Target, a bacterial L-rhamnose mutarotase: MKQAFVMQLKPGCEAQYRQRHDEIWPDLVVLLKDYGIADYHIYLQPQTLQLFAHCSVPDNFDGAALKQEAVMQRWWHSMSPLMATLPGSHEPLSIPLQPMFCLE

Starting design, an 84-residue minibinder: GPRELILRLRAERDPDRFTNADAAELARAHQEDPNFLEKVFEEEGFEEDEKRYMRQLLSMAQLFMQYAMSQGMSFEEAYRALAQ

In silico complex, binder last:
């Protein structure tokens, strides 16, 4: 199952955001793969600093459980100075995108 | 007013000073007139990097509002929630 969403980078944070992902924590990679997340790609719109992401998740994907994982929470806390976050949270502001077309 | 906000944000040029209340006011100004920023840019002689910065702030403000409205809030409710 495909998921896509949009997030927002803060002005001036492009290089740091990229560097943090180049140096992504091995424990986070293991966690995401254990939850079945695959083909995870993030693209930047450089004029607006919107971040467009998509990935594949399994049919039994438990996103609510993933959000409660300590490694996920620590990653979000570390990234939160660079991005817009949900109210009262370190979780990135994220808006799901509607699928409109798939070419096999 | 929203014109004075835009001029202040240009002068500060500091995203850490961009508050949730600033975002709410900027989003409301855009909702009332989608061309408002471009009018201010022309009237006040903004440079291209200043325009780009302001568009990035507007994008952030709009995504906050879009998130709140996706949670069932009206625009006014989203505005009040962000403005605190």
């Amino acid at each position: 199952m495909k998921q896509a969403f949009v997030m927002q980078l803060k002005p001036g944070c492009e290089a740091q955001y990229r560097q943090r992902h180049d140096e992504i924590w091995p424990d986070l990679v293991v966690l995401l793969k254990d939850y079945g997340i695959a083909d995870y790609h993030i693209y930047l719109q450089p004029q607006t600093l919107q971040l467009f992401a998509h990935c594949s998740v399994p049919d039994n994907f438990d996103g609510a459980a993933l959000k409660q994982e300590a490694v996920m929470q620590r990653w979000w806390h570390s990234m939160s100075p660079l991005m817009a976050t949900l109210p009262g949270s370190h979780e990135p502001l994220s808006i799901p995108l509607q699928p409109m077309f798939c070419l096999e | 007013g929203p014109r004075e906000l835009i001029l202040r944000l240009r002068a500060e040029r500091d995203p850490d000073r961009f508050t949730n209340a600033d975002a709410a006011e900027l989003a409301r100004a855009h909702q009332e007139d989608p061309n408002f920023l471009e009018k201010v840019f022309e009237e006040e002689g903004f440079e291209e990097d200043e325009k780009r910065y302001m568009r990035q702030l507007l994008s952030m403000a709009q995504l906050f509002m879009q998130y709140a409205m996706s949670q069932g809030m009206s625009f006014e409710e989203a505005y009040r929630a962000l403005a605190q």

The site combines three stretches of the target, largely loop and strand: Val6 to Pro11, Pro46 to Gln50, and residues between Pro81 and Ile95. The binder meets them mainly through helix 4. Along this helix, Tyr53 lies against target Pro11, Gln56 against target Thr48 and Leu49, and Ser59 hydrogen-bonds to target Gln8. Binder Met60, Leu63, Phe64 and Tyr67 cover a mostly nonpolar surface that includes target Val6, Ala84, Leu86, Leu93 and Ile95. All structures and binding outcomes here are computed predictions, not measurements.

## Design 1: Pro15Arg/Phe64Trp

Pro15Arg/Phe64Trp pushes predicted binding sharply downward from the starting design. Pro15, in a binder loop, rests on target Pro11, whereas arginine finds no stable partner. On helix 4, tryptophan keeps the contact with target Leu93 but gives up Ala84. Binder Leu63 gains target Leu93, while binder Tyr67 loses target Pro87. Lost nonpolar packing may explain the decline, but the two mutations cannot be judged separately.

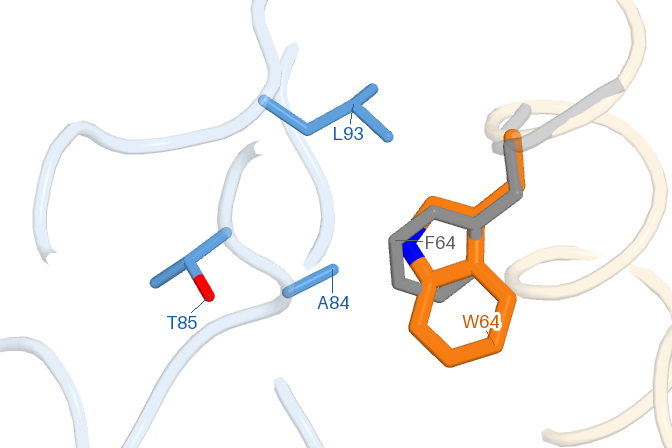
Phe64Trp beside target Ala84, Thr85 and Leu93, with the old side chain gray, the new one orange and target residues blue. These views use one predicted model apiece and draw its polar contacts as dashes; the discussion ignores those that don't recur across predictions.

## Design 2: Leu57Trp/Tyr67Ile

For the Leu57Trp/Tyr67Ile variant, predicted binding deteriorates greatly. In the running best, binder Leu57 only grazes target Pro11, while binder Tyr67 spreads across target Leu86, Pro87, Leu93 and Ile95. The variant cannot be placed reliably on the target, so its contacts are unknown. Isoleucine may cover too little of that patch, or tryptophan may crowd position 57.

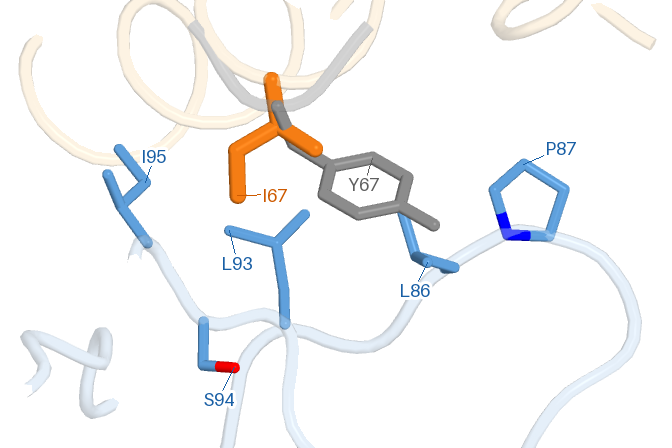
Tyr67Ile with target Leu86, Pro87, Leu93 and Ile95.

## Design 3: Ser59Gly

Introduced into the binder, Ser59Gly gives a predicted affinity that is severely compromised. The serine hydrogen-bonds to target Gln8 and sits against target Thr48; with glycine, no dependable bound arrangement emerges. Glycine removes the hydroxyl and also tends to destabilize helices, so both the lost bond and a looser helix 4 are plausible causes.

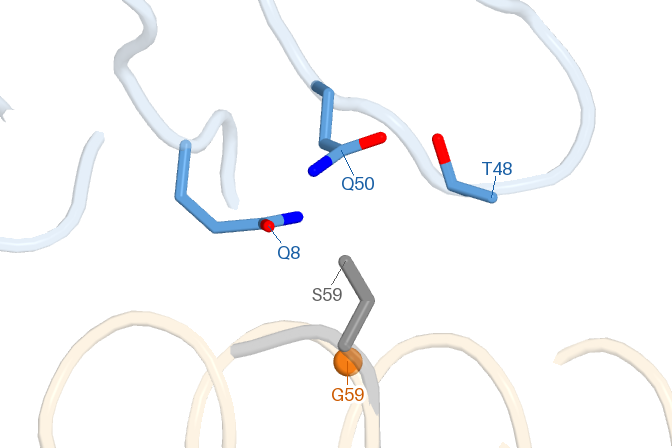
Ser59Gly with target Gln8, Thr48 and Gln50.

## Design 4: Tyr53Leu

The Tyr53Leu mutation lowers predicted affinity for the target. Both side chains reach from helix 4 to target Pro11, so the contacts alone do not explain the loss. Aromatic rings often stack favorably against proline, and a branched aliphatic side chain may be a poorer partner for it.

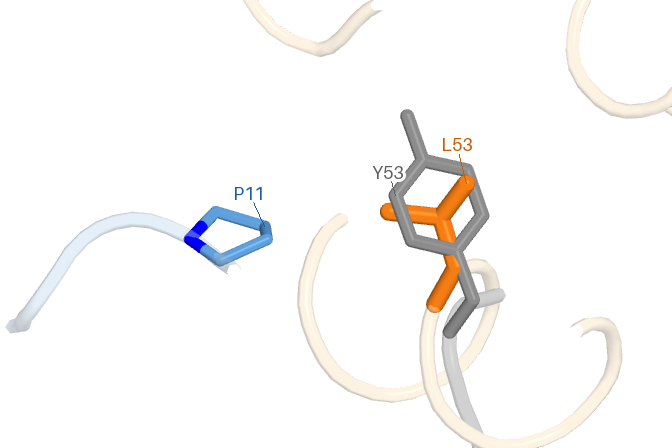
Tyr53Leu beside target Pro11.

## Design 5: Gln56Arg

Gln56Arg drives modelled binding far below the running best. Glutamine lies against target Thr48 and Leu49, but the arginine variant has no trustworthy position on the target. A longer, positively charged side chain may be hard to accommodate against these uncharged residues.

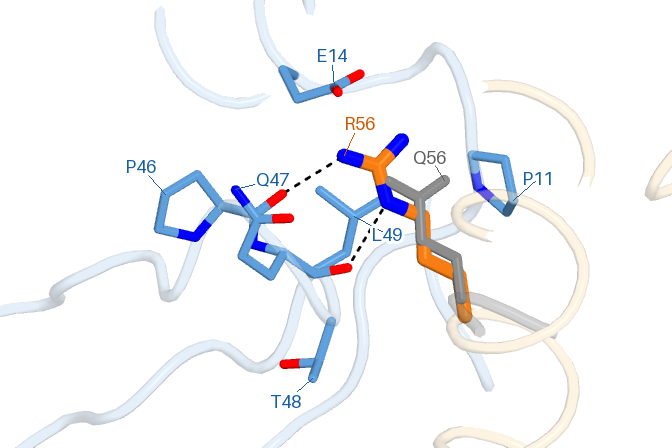
Gln56Arg with target Pro11, Glu14 and Pro46 to Leu49.

## Design 6: Tyr53Phe/Phe64Asp

With Tyr53Phe/Phe64Asp, binding is expected to deteriorate substantially. The original residues touch target Pro11 from position 53, and target Ala84 and Leu93 from position 64; the variant's placement is uncertain. The first mutation removes only a hydroxyl, while the second brings a negative charge to a nonpolar surface. Aspartate is thus the likelier cause on chemical grounds, although it is not tested alone.

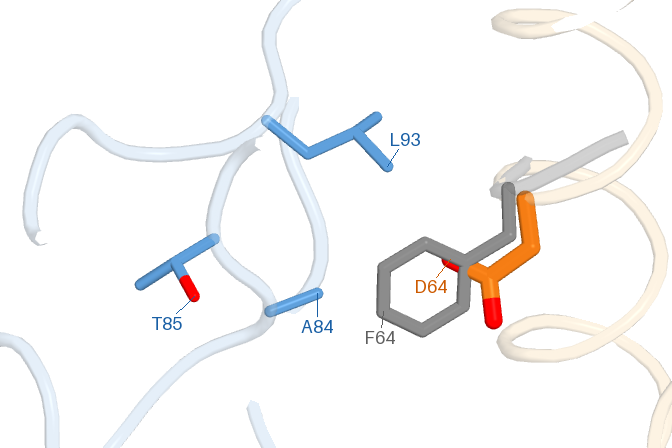
Phe64Asp with target Ala84, Thr85 and Leu93.

## Design 7: Gln56Val/Tyr67Asp

Introduced together, Gln56Val/Tyr67Asp give a reduced computed affinity. Valine retains target Thr48 and Leu49 and adds Pro11, whereas aspartate retains target Leu93 and Ile95 but loses Leu86 and Pro87. Binder Arg52 gains a salt bridge to target Glu14 and a hydrogen bond to the backbone of target Pro46. Meanwhile, binder Met60 and Leu63 lose target Ala84 and Met7, respectively. The new polar contacts apparently fail to offset the lost packing and a charge placed beside hydrophobic residues.

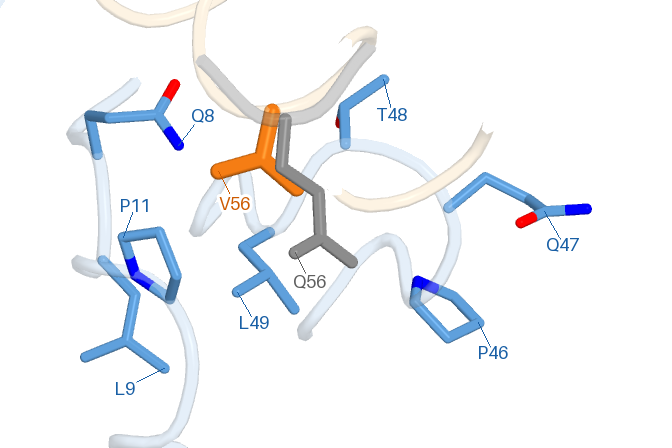
Gln56Val with target Pro11, Thr48, Leu49 and their neighbors.

## Design 8: Gln56Phe/Leu63Tyr

The Gln56Phe/Leu63Tyr pair strongly compromises predicted affinity. In the running best, binder Gln56 meets target Thr48 and Leu49, and binder Leu63 nestles among target Val6, Met7, Gln8, Gln50 and Ile95. No reliable complex is obtained for the variant. Tyrosine may be too large for the enclosed space at 63, though the new ring at 56 could also interfere.

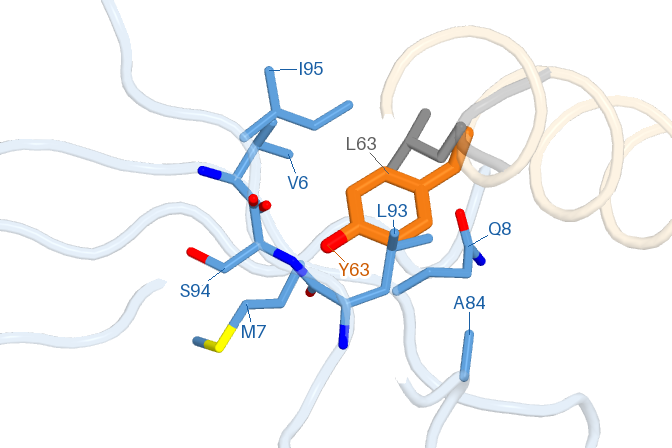
Leu63Tyr, laid onto the earlier design's pose, with target Val6, Met7, Gln8, Leu93 and Ile95.

## Design 9: Tyr53Asn

Tyr53Asn pushes predicted binding downward. The small, polar asparagine hardly reaches target Pro11, which the tyrosine covered. Binder Leu57 now meets that proline, while binder Tyr67 loses target Pro87. Together with Tyr53Leu, this suggests that the proline is better served by the broad face of tyrosine than by a smaller side chain.

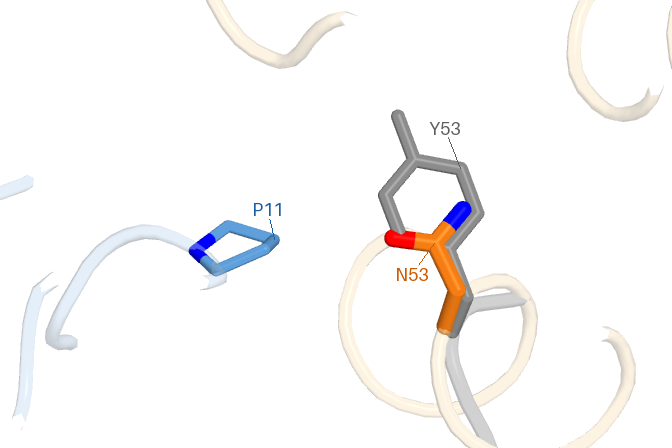
Tyr53Asn beside target Pro11.

## Design 10: Tyr53His/Leu63Asp

For the Tyr53His/Leu63Asp variant, modelled binding falls steeply. Its position on the target is unresolved, leaving only the old contacts as a guide. Histidine offers target Pro11 a smaller, more polar ring, and aspartate puts a charge where leucine met target Val6, Met7 and Ile95. Burying that charge is probably costly, but either mutation may contribute.

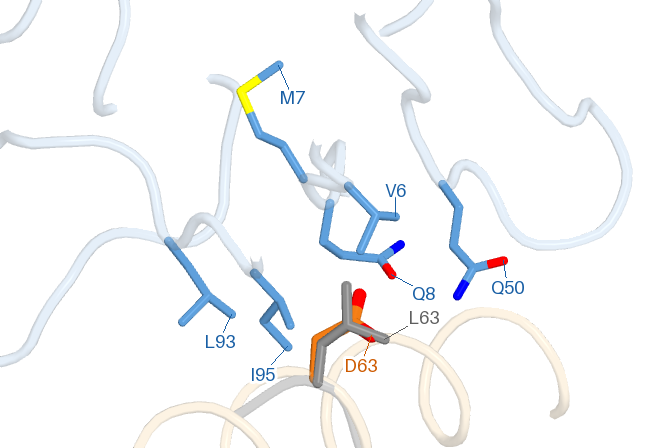
Leu63Asp, superimposed on the earlier design's pose, with target Val6, Met7, Gln8, Gln50 and Ile95.

## Design 11: Phe64Asn

Introduced into the binder, Phe64Asn gives a predicted affinity that is roughly conserved. Asparagine keeps target Leu93 and loses Ala84, while binder Leu63 trades target Val6 for Leu93. The phenyl ring therefore seems dispensable, and the position tolerates a neutral polar group. The starting design remains the running best.

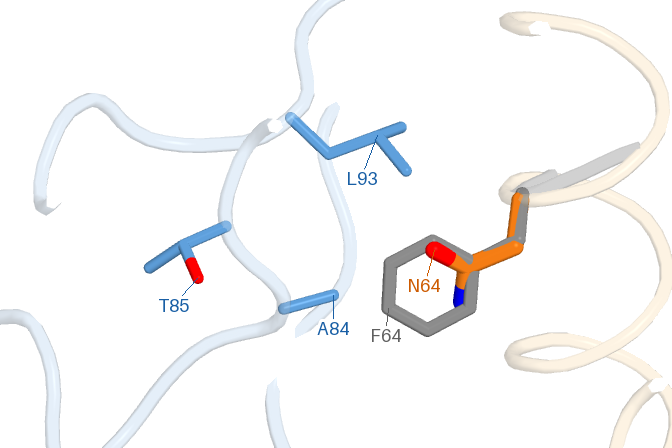
Phe64Asn with target Ala84, Thr85 and Leu93.

## Design 12: Phe64Tyr

The Phe64Tyr mutation boosts predicted affinity for the target, and this design becomes the running best. Tyrosine preserves the contacts with target Ala84 and Leu93 and adds a hydrogen bond to the backbone of target Thr85. Binder Met60 also gains target Lys10. The benefit plausibly comes from the hydroxyl, which can reach a polar backbone group in the loop without sacrificing ring packing.

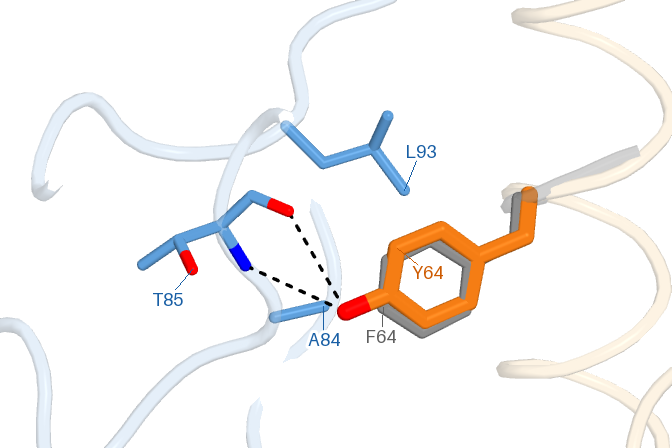
Phe64Tyr with target Ala84, Thr85 and Leu93.

## Design 13: Leu63Trp

Leu63Trp sends computed binding far below the new running best. There, leucine touches target Val6, Met7 and Gln8; tryptophan keeps these and adds Leu93, Ser94 and Ile95. Binder Gln56 exchanges target Thr48 for Pro11, and binder Ser59 gains a hydrogen bond to the backbone of target Thr48. These broader contacts do not explain the loss. The bulky indole may force helix 4 into a less favorable fit.

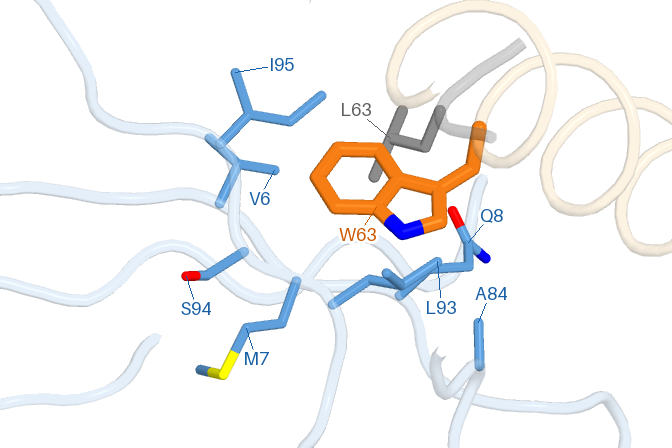
Leu63Trp with target Val6 to Gln8, Ala84 and Leu93 to Ile95.

## Design 14: Ile6Leu/Arg52Leu

For the Ile6Leu/Arg52Leu variant, predicted binding improves, and both mutations join Phe64Tyr in the running best. Binder position 6, in helix 1, has no lasting target contact with either side chain. On helix 4, Leu52 settles against target Gln47, which arginine only brushed. Binder Leu57 also gains target Pro11, and binder Leu63 gains target Leu93 and Ile95. This suggests a better-seated helix, although neither mutation can be credited alone.

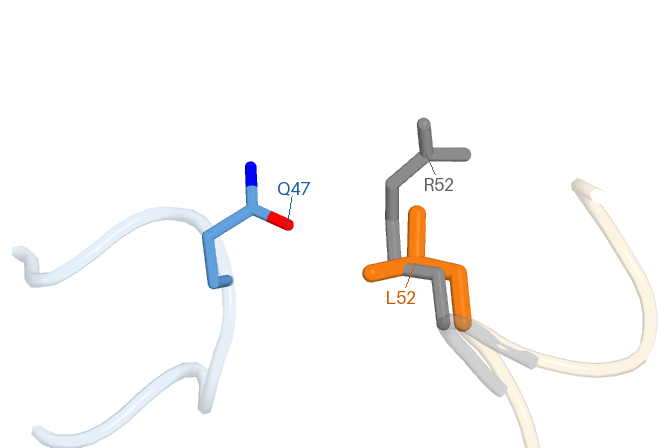
Arg52Leu beside target Gln47.

## Design 15: Leu63Glu/Tyr67Phe

Placed in the running best, Leu63Glu/Tyr67Phe gives a much weaker predicted affinity. Leucine was surrounded by target Met7, Gln8, Leu93 and Ile95, and tyrosine lay on target Leu86, Leu93 and Ile95. The variant yields no credible bound structure. Since phenylalanine preserves the ring, a glutamate in largely nonpolar surroundings is the more probable problem, but a role for the lost hydroxyl is not excluded.

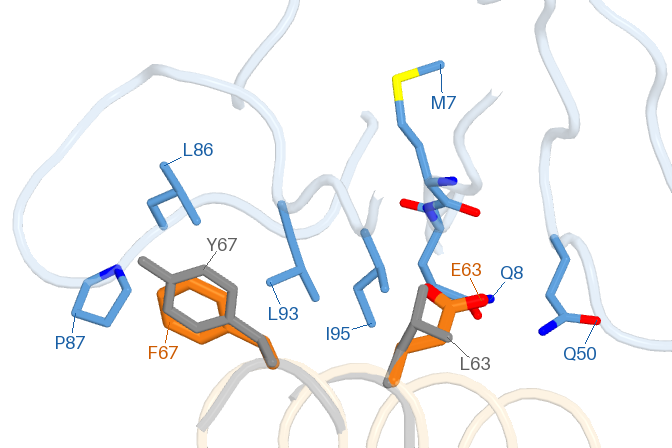
Leu63Glu/Tyr67Phe, overlaid on the earlier design's pose, with target Met7, Gln8, Leu86, Leu93 and Ile95.

## Design 16: Tyr64Phe

The Tyr64Phe reversion compromises predicted affinity, so tyrosine stays. Phenylalanine still meets target Ala84 and Leu93, but the hydrogen bond to the backbone of target Thr85 disappears. With no other contact changing, this supports the inference that the hydroxyl is what makes tyrosine preferable here.

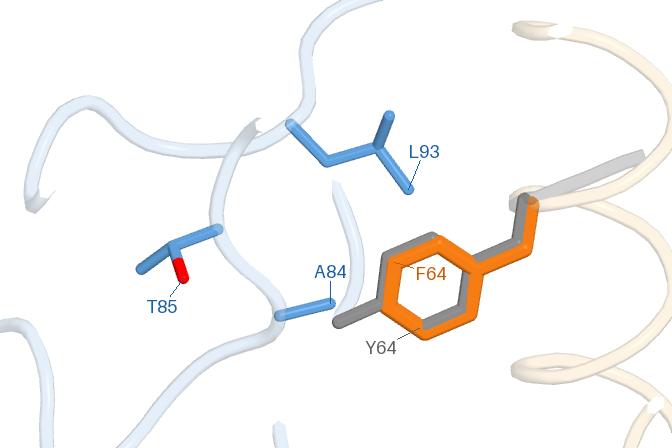
Tyr64Phe with target Ala84, Thr85 and Leu93.

## Design 17: Asn20Leu

Asn20Leu pushes predicted binding upward and is carried forward. Asparagine, in binder helix 2, has no persistent contact with the target, whereas leucine reaches target Pro87. Binder Gln56 also gains a hydrogen bond to the backbone of target Gln47, and binder Tyr64 now leans on target Thr85. A nonpolar side chain suits the proline ring and probably helps by extending the interface beyond helix 4.

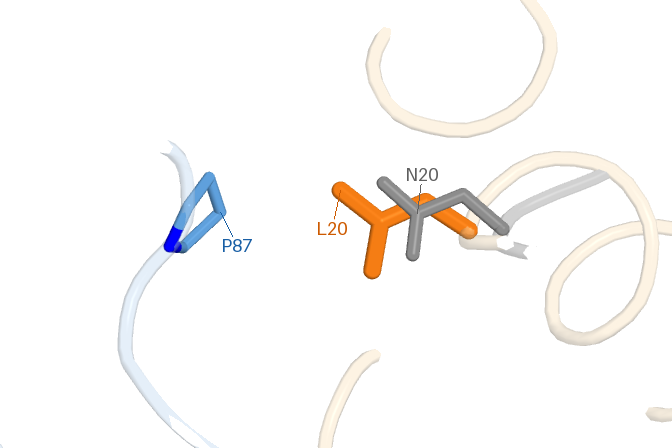
Asn20Leu beside target Pro87.

## The resulting binder

The best design overall carries Ile6Leu/Asn20Leu/Arg52Leu/Phe64Tyr. Its interface is modelled with confidence, and it is predicted to bind far better than the starting design.

Final sequence: GPRELLLRLRAERDPDRFTLADAAELARAHQEDPNFLEKVFEEEGFEEDEKLYMRQLLSMAQLYMQYAMSQGMSFEEAYRALAQ

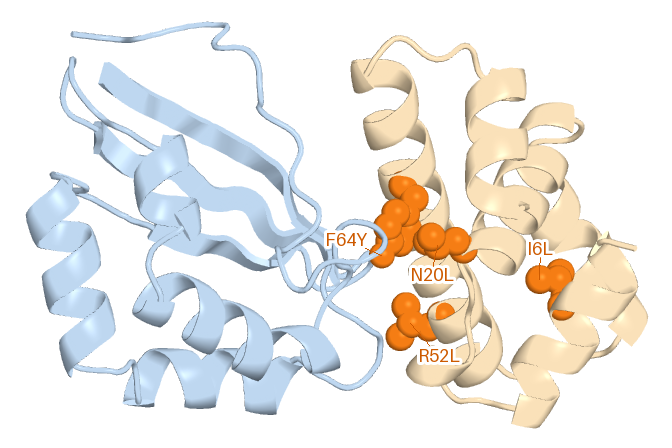
The whole final complex, with the target pale blue, the binder pale orange and side chains that differ from the start as orange spheres.

## What the target favors

The predictions favor an interface carried by binder helix 4, with a medium-sized hydrophobic residue at its center. Leu63 fills this role against target Met7, Gln8, Leu93 and Ile95. Around it, the preferred binder residues are Ser59 for its hydrogen bond to target Gln8, Tyr53 over target Pro11, and neutral Gln56 beside target Gln47 and Leu49. At position 64, tyrosine combines nonpolar packing with a hydrogen bond to the backbone of target Thr85. Binder Tyr67 covers target Leu86, Leu93 and Ile95; every design replacing it fares worse, though none changes it alone.

At the edges, the predictions favor binder Leu20 against target Pro87 and, as part of a paired change, binder Leu52 against target Gln47. In the final model, binder Pro15 and Leu57 also flank target Pro11. Binder Met60 lies against target Gln8, Lys10 and Ala84, and binder Asp16 forms a salt bridge with target Lys10, but neither of these two is tested by mutation.

The predictions argue against tryptophan at binder position 63, glycine at 59, arginine at 56, and leucine or asparagine at 53. Acidic residues at 63, 64 and 67 also look unfavorable, with evidence only from paired mutations. Overall, they favor keeping the closely fitting, uncharged center and adding nonpolar contacts and hydrogen bonds to the target backbone around it.